Side-chain replacements in a nanobody directed at a RelA/SpoT domain-containing protein

A surface that mixes hydrophobic and charged side chains makes competing demands on a binder, which must cover the nonpolar groups without burying charges that have no partner. The site considered here, on a bacterial RelA/SpoT domain-containing protein, poses this problem: it is largely helical, with leucine, phenylalanine and proline set among acidic and basic residues. All structures and effects on binding are computed by a model rather than measured.

Target sequence: MYRKFETLTTFYKSDTNPIELFIRKYLAVIERKLWIPDSVSKFGYEGIHLIFLIPKDIITPEIESNFPPVFFELQIKTLFQHAWAEADHDLAYKPQKKLDDEQERKIAFTAAQAWGADLIFNDLAKSLGIFDN

Starting nanobody (VHH) sequence: QVKLQQSGGGLVQPGGSLRLSCAASESINNDYLMGWYRQAPGNQRELVATISNLGRIIYADSVKGRFTISRDNAKNTVYLQMNNLEPGDTAVYYCNLDFLDPRGELHNYWGQGTQVTVSS

Structure prediction before any mutation:
Amino acid sequence: MYRKFETLTTFYKSDTNPIELFIRKYLAVIERKLWIPDSVSKFGYEGIHLIFLIPKDIITPEIESNFPPVFFELQIKTLFQHAWAEADHDLAYKPQKKLDDEQERKIAFTAAQAWGADLIFNDLAKSLGIFDN
Amino acid sequence: QVKLQQSGGGLVQPGGSLRLSCAASESINNDYLMGWYRQAPGNQRELVATISNLGRIIYADSVKGRFTISRDNAKNTVYLQMNNLEPGDTAVYYCNLDFLDPRGELHNYWGQGTQVTVSS
Repeated sequence: MYRKFETLTTFYKSDTNPIELFIRKYLAVIERKLWIPDSVSKFGYEGIHLIFLIPKDIITPEIESNFPPVFFELQIKTLFQHAWAEADHDLAYKPQKKLDDEQERKIAFTAAQAWGADLIFNDLAKSLGIFDN
Repeated sequence: QVKLQQSGGGLVQPGGSLRLSCAASESINNDYLMGWYRQAPGNQRELVATISNLGRIIYADSVKGRFTISRDNAKNTVYLQMNNLEPGDTAVYYCNLDFLDPRGELHNYWGQGTQVTVSS
């Protein structure tokens, strides 16, 4: 099974859901997951993950005849959530290596900084009329 | 079960104006997109304009500068002011409302359609 993914980033947190709504007018989502930390006292990865099949009307006949269905994953997150996720992934690239308590605390703190940037920029965008037409 | 009631439309000469209205039967407290799509005979339904719950607007290139979407939150209504109409604007115009509920499920509603005819 072939799986591809792409990331769509926004400057503002409030834009993530409306952009998802727009995308879903054209692509049939078969799975949606909202990734967030499992308690309000934790900071970590956040993102909207959508899984869909590539529509038949855009798939060439050669692809359809010789390959299993092509799943496509779209991740929707802010620029800050994305930057944090990329840095976190690069730091954890070596599987099986455990982080110590101090390292985990530092990583969580950087996630809180990304969260804070999202909060402040979204509030500023609202105050400055960026969402207005 | 949101219902969308459209009004407006009709026959107009080139260069004329029309205003379409679309009233939702209840207020939507979720993130949403609301707006207008159109379909001429033999064509696929195409975007005209959308407005989000935050006020962000997207127009199709073919209508920019001529059409204006707006909303009245107190009436749960969006409007499409169509100015300088051209024969190519002739179509059935559909109001659309999409929103995500708190569980992330998509809810999609369409109005009944309103004919707009621009003829010389």

Numbering is sequential along each chain and follows no antibody scheme. Target residues are labelled as such, and all others belong to the nanobody. Each step makes replacements in the running best, initially the starting design, and is compared with it.

Step 1 makes N96E and D98R in CDR3, where N96 hydrogen-bonds to target K25 and D98 forms a salt bridge with the same lysine. The variant scores below the starting design and is dropped. It has no reliable predicted pose. An arginine in place of the lysine's acidic partner plausibly causes repulsion, although the two replacements are not separated.

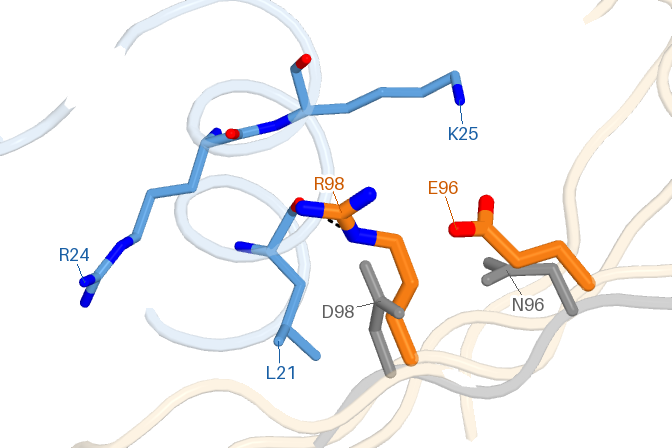
D98R and N96E near target L21, R24 and K25, with old side chains in gray, new ones in orange and target residues in blue. The close-ups each come from a single predicted structure, whose polar contacts are dashed; a bond that most other predictions lack is treated as absent in the text.

Step 2 pairs L54F in CDR2 with L106Y in CDR3. L54 rests against target S14 and F131, and L106 against target R24. Scoring above the starting design, this variant becomes the running best. F54 keeps only target S14, while Y106 spans target L21 and R24. D98 also reaches target L21, and framework L47 leaves target F22. Fuller coverage of the target leucine may explain the gain, but either ring could contribute.

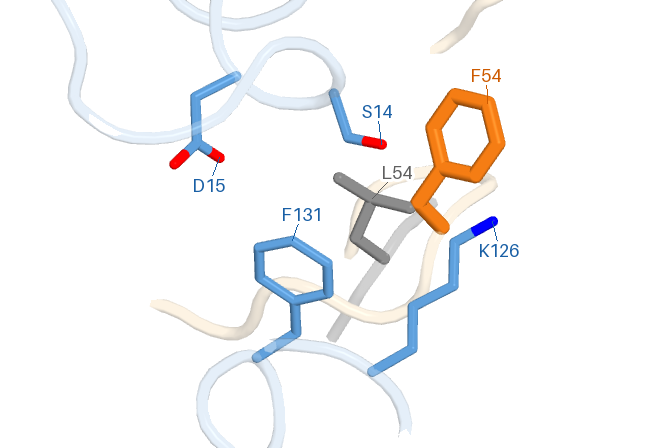
L54F with target S14, D15, K126 and F131.

Step 3 introduces F54T and R56D in CDR2. F54 touches target S14, while R56 forms a salt bridge with target D15 and lies against target F131. The result scores below the running best. T54 contacts target S14 and F131 and hydrogen-bonds to target D15, but D56 brings a like charge close to that aspartate. Elsewhere, G55 and R71 gain hydrogen bonds to the target's C-terminal end, and G104 loses its bond to target R24. Exchanging attraction for repulsion probably outweighs the new contacts.

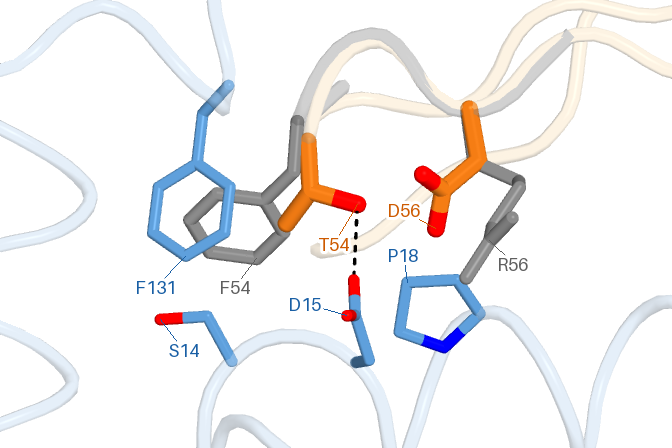
F54T and R56D with target S14, D15, P18 and F131, the old binder superimposed on the new pose.

Step 4 combines D31L in CDR1 with L100K and Y106E in CDR3. D31 hydrogen-bonds to target N17, L100 lies against target E20 and L21, and Y106 covers target L21 and R24. This combination scores far below the running best and cannot be placed with confidence. A likely cause is that it removes a hydrogen-bonding side chain while putting charges beside hydrophobic target L21.

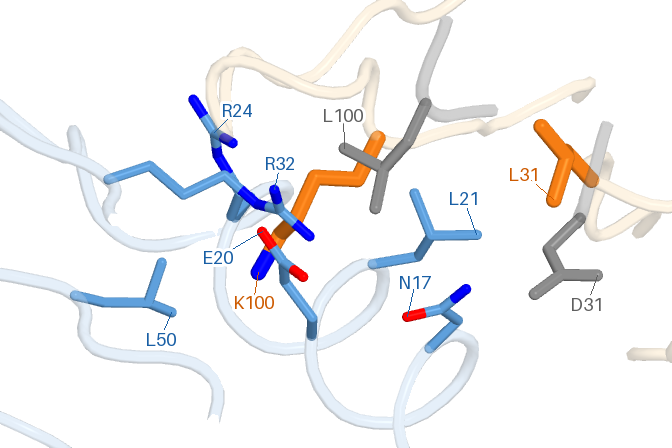
D31L and L100K overlaid on the earlier pose, with target N17, E20, L21, R24, R32 and L50.

Step 5 makes F54I together with F99L, L100S and G104D in CDR3. F54 meets target S14, F99 grazes target L21, L100 covers target E20 and L21, and the G104 backbone hydrogen-bonds to target R24. The variant scores far below the running best, and its pose is uncertain. Lost nonpolar surface at position 100 may matter, but no single replacement can be blamed.

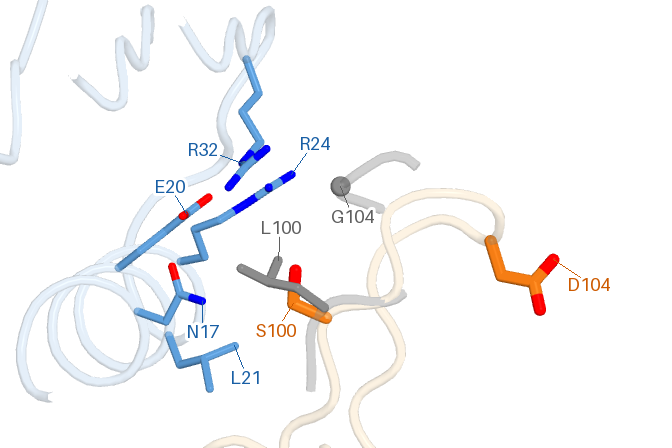
L100S and G104D overlaid on the earlier pose, with target N17, E20, L21, R24 and R32.

Step 6 places S52P and G55N in CDR2, where S52 sits against target P18 and G55 only brushes target F131 and D132. The pair scores below the running best. P52 makes no persistent contact, whereas N55 touches target P18 and hydrogen-bonds to target D15. These contacts do not explain the decline; adding a proline and removing a glycine may strain the loop.

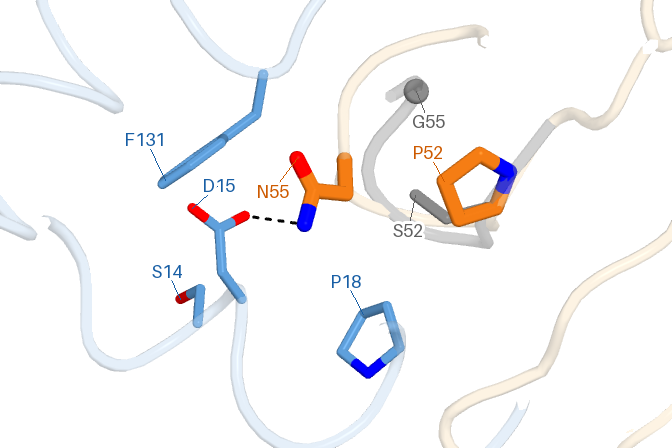
G55N and S52P with target S14, D15, P18 and F131, the old binder superimposed on the new pose.

Step 7 applies D31A and L33S to CDR1. D31 hydrogen-bonds to target N17, and L33 lies against target L21 and F22. The design scores far below the running best, with no dependable pose. Alanine cannot supply the side-chain hydrogen bond and serine is a poor cover for a hydrophobic patch, so either loss could be responsible.

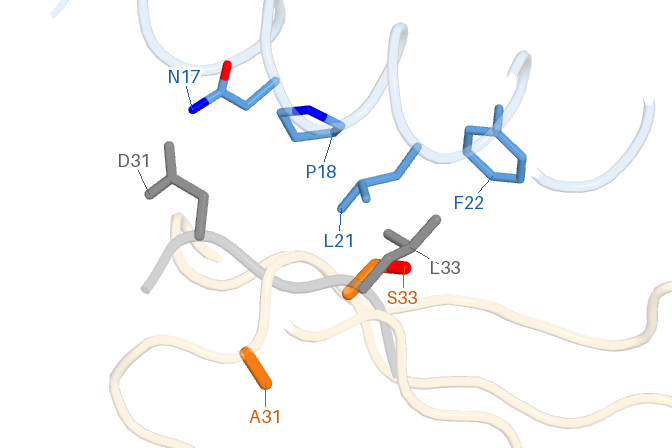
L33S and D31A overlaid on the earlier pose, with target N17, P18, L21 and F22.

Step 8 makes R56I and I57T in CDR2. R56 pairs with target D15 and leans on target F131, while I57 touches target N133. Together they score far below the running best, and the model settles on no clear arrangement. Loss of the salt bridge is a reasonable explanation, consistent with step 3, although T57 may contribute.

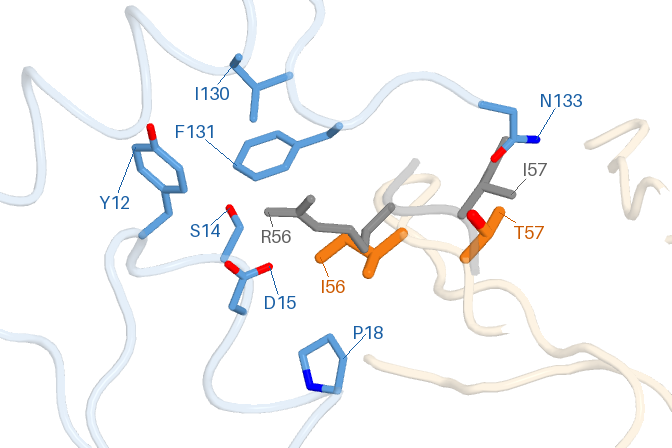
R56I and I57T with target Y12, S14, D15, P18, I130, F131 and N133.

Step 9 combines Y32D in CDR1 with S52T and Y59D in CDR2. S52 contacts target P18, while Y32 and Y59 only skim target L21 and N133, respectively. The variant scores about level with the running best and is not kept. T52 retains target P18, D32 stays marginal, D59 has no lasting contact, and L47 regains target F22. The tyrosines seem peripheral enough for even acidic replacements to be tolerated.

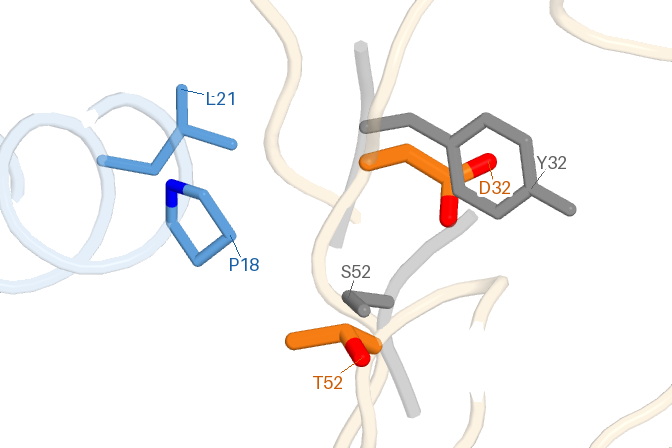
S52T and Y32D with target P18 and L21.

Step 10 introduces F54Y, I57K and G104Y. Beforehand, F54 touches target S14, I57 touches target N133, and the G104 backbone bonds to target R24. The score is essentially unchanged, so the running best stays. Y54 hydrogen-bonds to target S14 and D15 and contacts target P18 and F131. K57 makes a main-chain hydrogen bond with target F131 and meets target D132, while Y104 lies against target R32. R56 adds a bond to the backbone of target I130, and Y106 reaches target K25. The richer contacts bring no predicted gain in binding, for reasons they do not reveal.

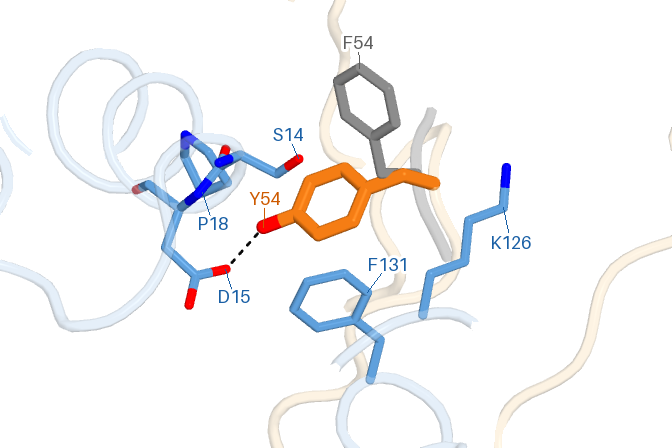
F54Y with target S14, D15, P18, K126 and F131.

Step 11 makes I57K and G104Y again, now with Y59R and E105D. I57 contacts target N133, which Y59 just reaches; G104 bonds through its backbone to target R24, and E105 in CDR3 has no stable partner. This set scores above the running best and is carried forward. K57, R56 and Y106 gain the same contacts as in step 10, and Y104 meets target R32 while keeping the backbone bond to target R24. D98 leaves target L21, R59 remains marginal, and D105 stays unengaged. The different outcome from step 10 could reflect the retained backbone bond, keeping F54, or indirect effects of R59 and D105.

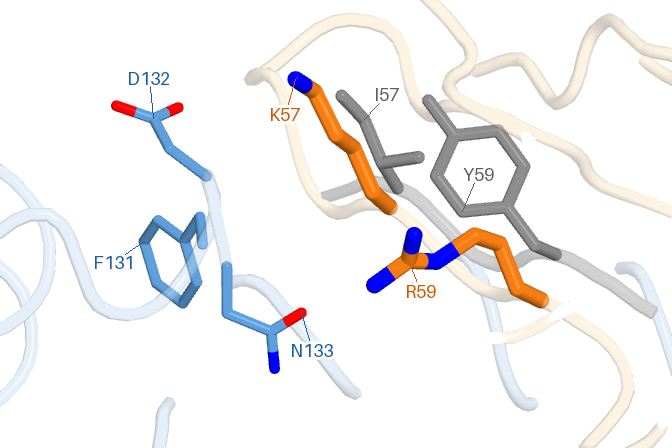
I57K and Y59R with target F131, D132 and N133.

Step 12 brings together D31S, I58V and F99K. D31 hydrogen-bonds to target N17, I58 in CDR2 rests on target F22, and F99 lightly touches target L21. The result scores far below the running best and lacks a trustworthy pose. The smaller side chains at 31 and 58 may no longer reach their partners, and lysine may be unsuited to the edge of a nonpolar patch.

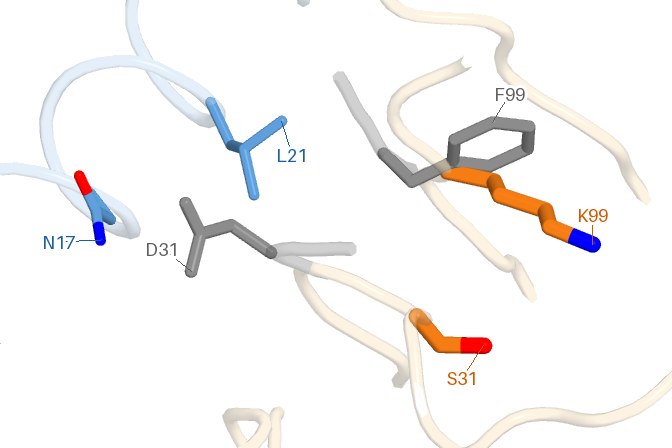
D31S and F99K overlaid on the earlier pose, with target N17 and L21.

Step 13 makes K57R and Y106N. K57 shares a main-chain hydrogen bond with target F131 and contacts target D132, while Y106 stretches across target L21, R24 and K25. The variant scores far below the running best, and its contacts cannot be assigned. Because arginine preserves the charge and backbone groups at 57, loss of the ring at 106 is the likelier cause, though it is not isolated.

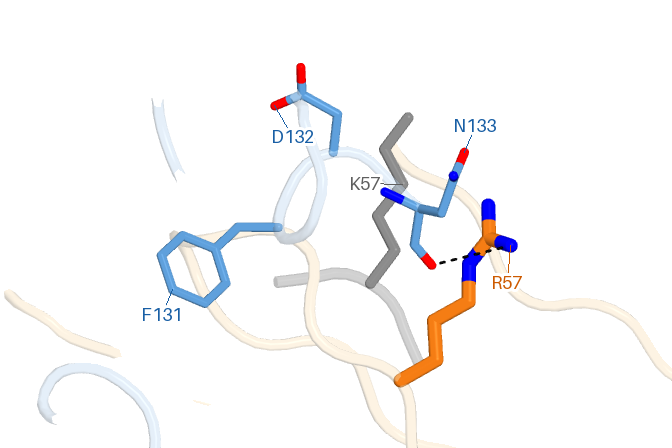
K57R with target F131, D132 and N133.

Step 14 combines Y32F, G55D, N96Q and Y106I. Y32 grazes target L21, G55 grazes target F131 and D132, N96 hydrogen-bonds to target K25, and Y106 covers target L21, R24 and K25. This design also scores far below the running best, without a well-defined pose. Possible costs include an acid near target D132, a displaced amide at 96 and reduced coverage at 106.

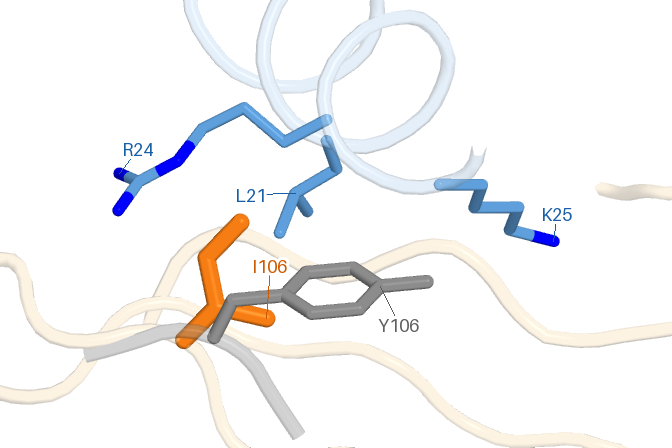
Y106I with target L21, R24 and K25.

Step 15 makes one replacement in each CDR: N30G, S52A and N108S. In the running best, neither N30 nor S52 contacts the target consistently, and N108 only skims target K25. The variant scores above the running best and takes its place. G30 and A52 remain without steady partners and S108 is still marginal, so the contacts do not explain the gain. The smaller side chains may let the loops settle more easily.

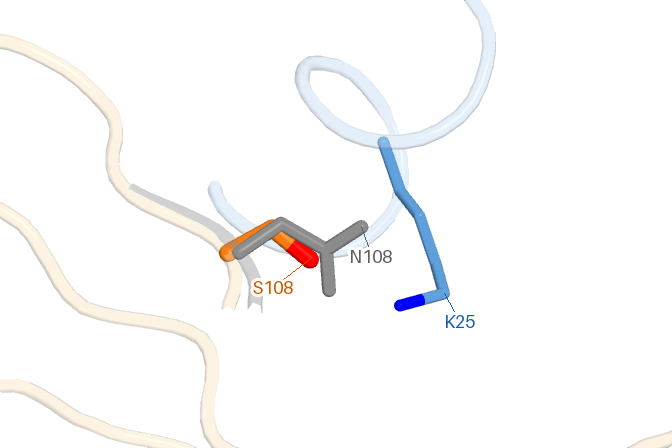
N108S with target K25.

Step 16 introduces D31S, G55H, R56W and I58S. D31 bonds to target N17, G55 brushes target F131 and D132, and I58 contacts target F22. R56 pairs with target D15, bonds to the backbone of target I130 and lies against target F131. The combination scores far below the running best, and no pose is convincing. Disturbing polar and hydrophobic contacts at once probably accounts for this, in unknown proportions.

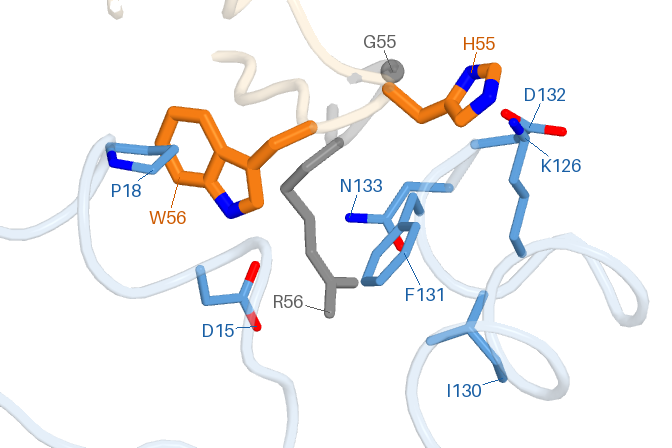
R56W and G55H with target D15, P18, K126, I130, F131, D132 and N133.

Step 17 pairs R56T with S108Y. R56 engages target D15, I130 and F131, whereas S108 scarcely reaches target K25. The pair scores far below the running best and leaves the pose unresolved. Threonine has neither the charge nor the reach of arginine, which fits the other results at 56, but crowding by Y108 cannot be excluded.

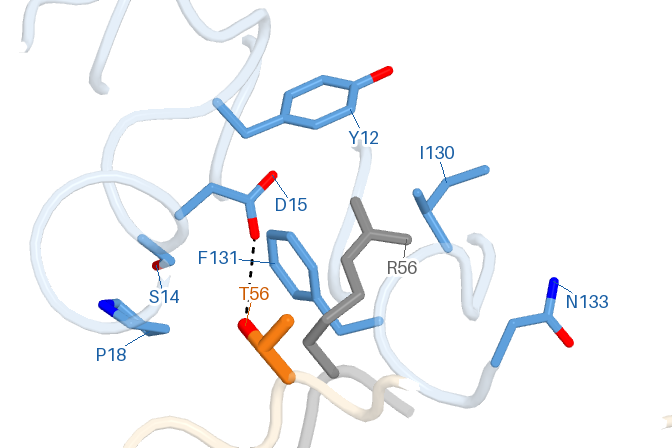
R56T with target Y12, S14, D15, P18, I130, F131 and N133.

Step 18 makes F54W and N96S. By now F54 lies against target S14, D15, P18 and F131, and N96 still hydrogen-bonds to target K25. The variant scores far below the running best. W54 keeps the same neighbours and adds a bond to the backbone of target S14, but S96 hardly reaches the lysine. A52 gains contact with target P18 and D98 presses against target K25, while R56, I58 and L100 lose target I130, F22 and E20, respectively. The missing hydrogen bond at 96, a shift imposed by the larger ring, or both may be responsible.

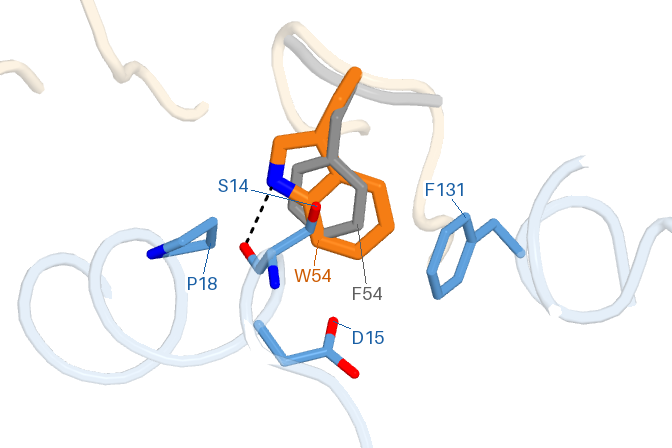
F54W with target S14, D15, P18 and F131.

The best design overall comes from step 15 and scores far above the start, with a confidently predicted interface. It carries L54F and L106Y from step 2; I57K, Y59R, G104Y and E105D from step 11; and N30G, S52A and N108S from step 15.

Final sequence: QVKLQQSGGGLVQPGGSLRLSCAASESINGDYLMGWYRQAPGNQRELVATIANFGRKIRADSVKGRFTISRDNAKNTVYLQMNNLEPGDTAVYYCNLDFLDPRYDYHSYWGQGTQVTVSS

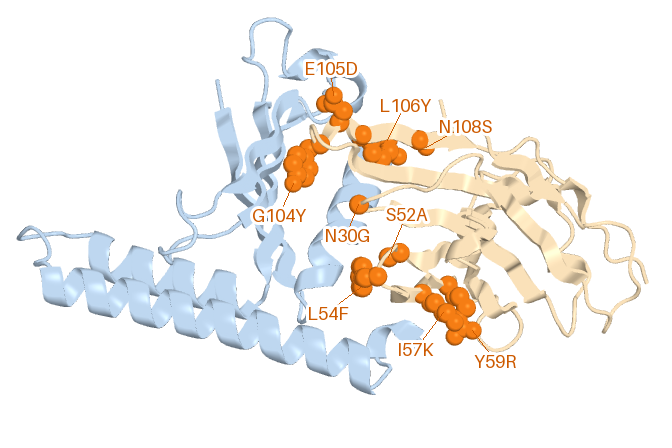
The whole final complex, with the target in pale blue, the nanobody in pale orange and side chains that differ from the start as orange spheres.

Every step changes several residues, so the preferences of individual positions are inferences. The predictions favor a nonpolar centre, with L33, L47, I58 and L100 covering target P18, L21 and F22. Around it they favor aromatic rings: F54 beside target S14 and F131, Y106 across target L21, R24 and K25, and, less certainly, Y104 against target R32. They also favor matched polar partners, namely D31 for target N17, R56 for target D15, and N96 and D98 for target K25, which framework Y37 and W110 also contact. K57 adds a main-chain link to target F131.

The predictions accommodate small side chains at 30, 52 and 108, and varied ones at 32 and 59. They disfavor designs that put like charges beside target D15 or K25, make 33 or 100 polar, or shrink I58 or Y106. Every variant that replaces D31, G55, R56 or N96 scores below the running best, so the predictions favor keeping these residues and extending aromatic coverage around them.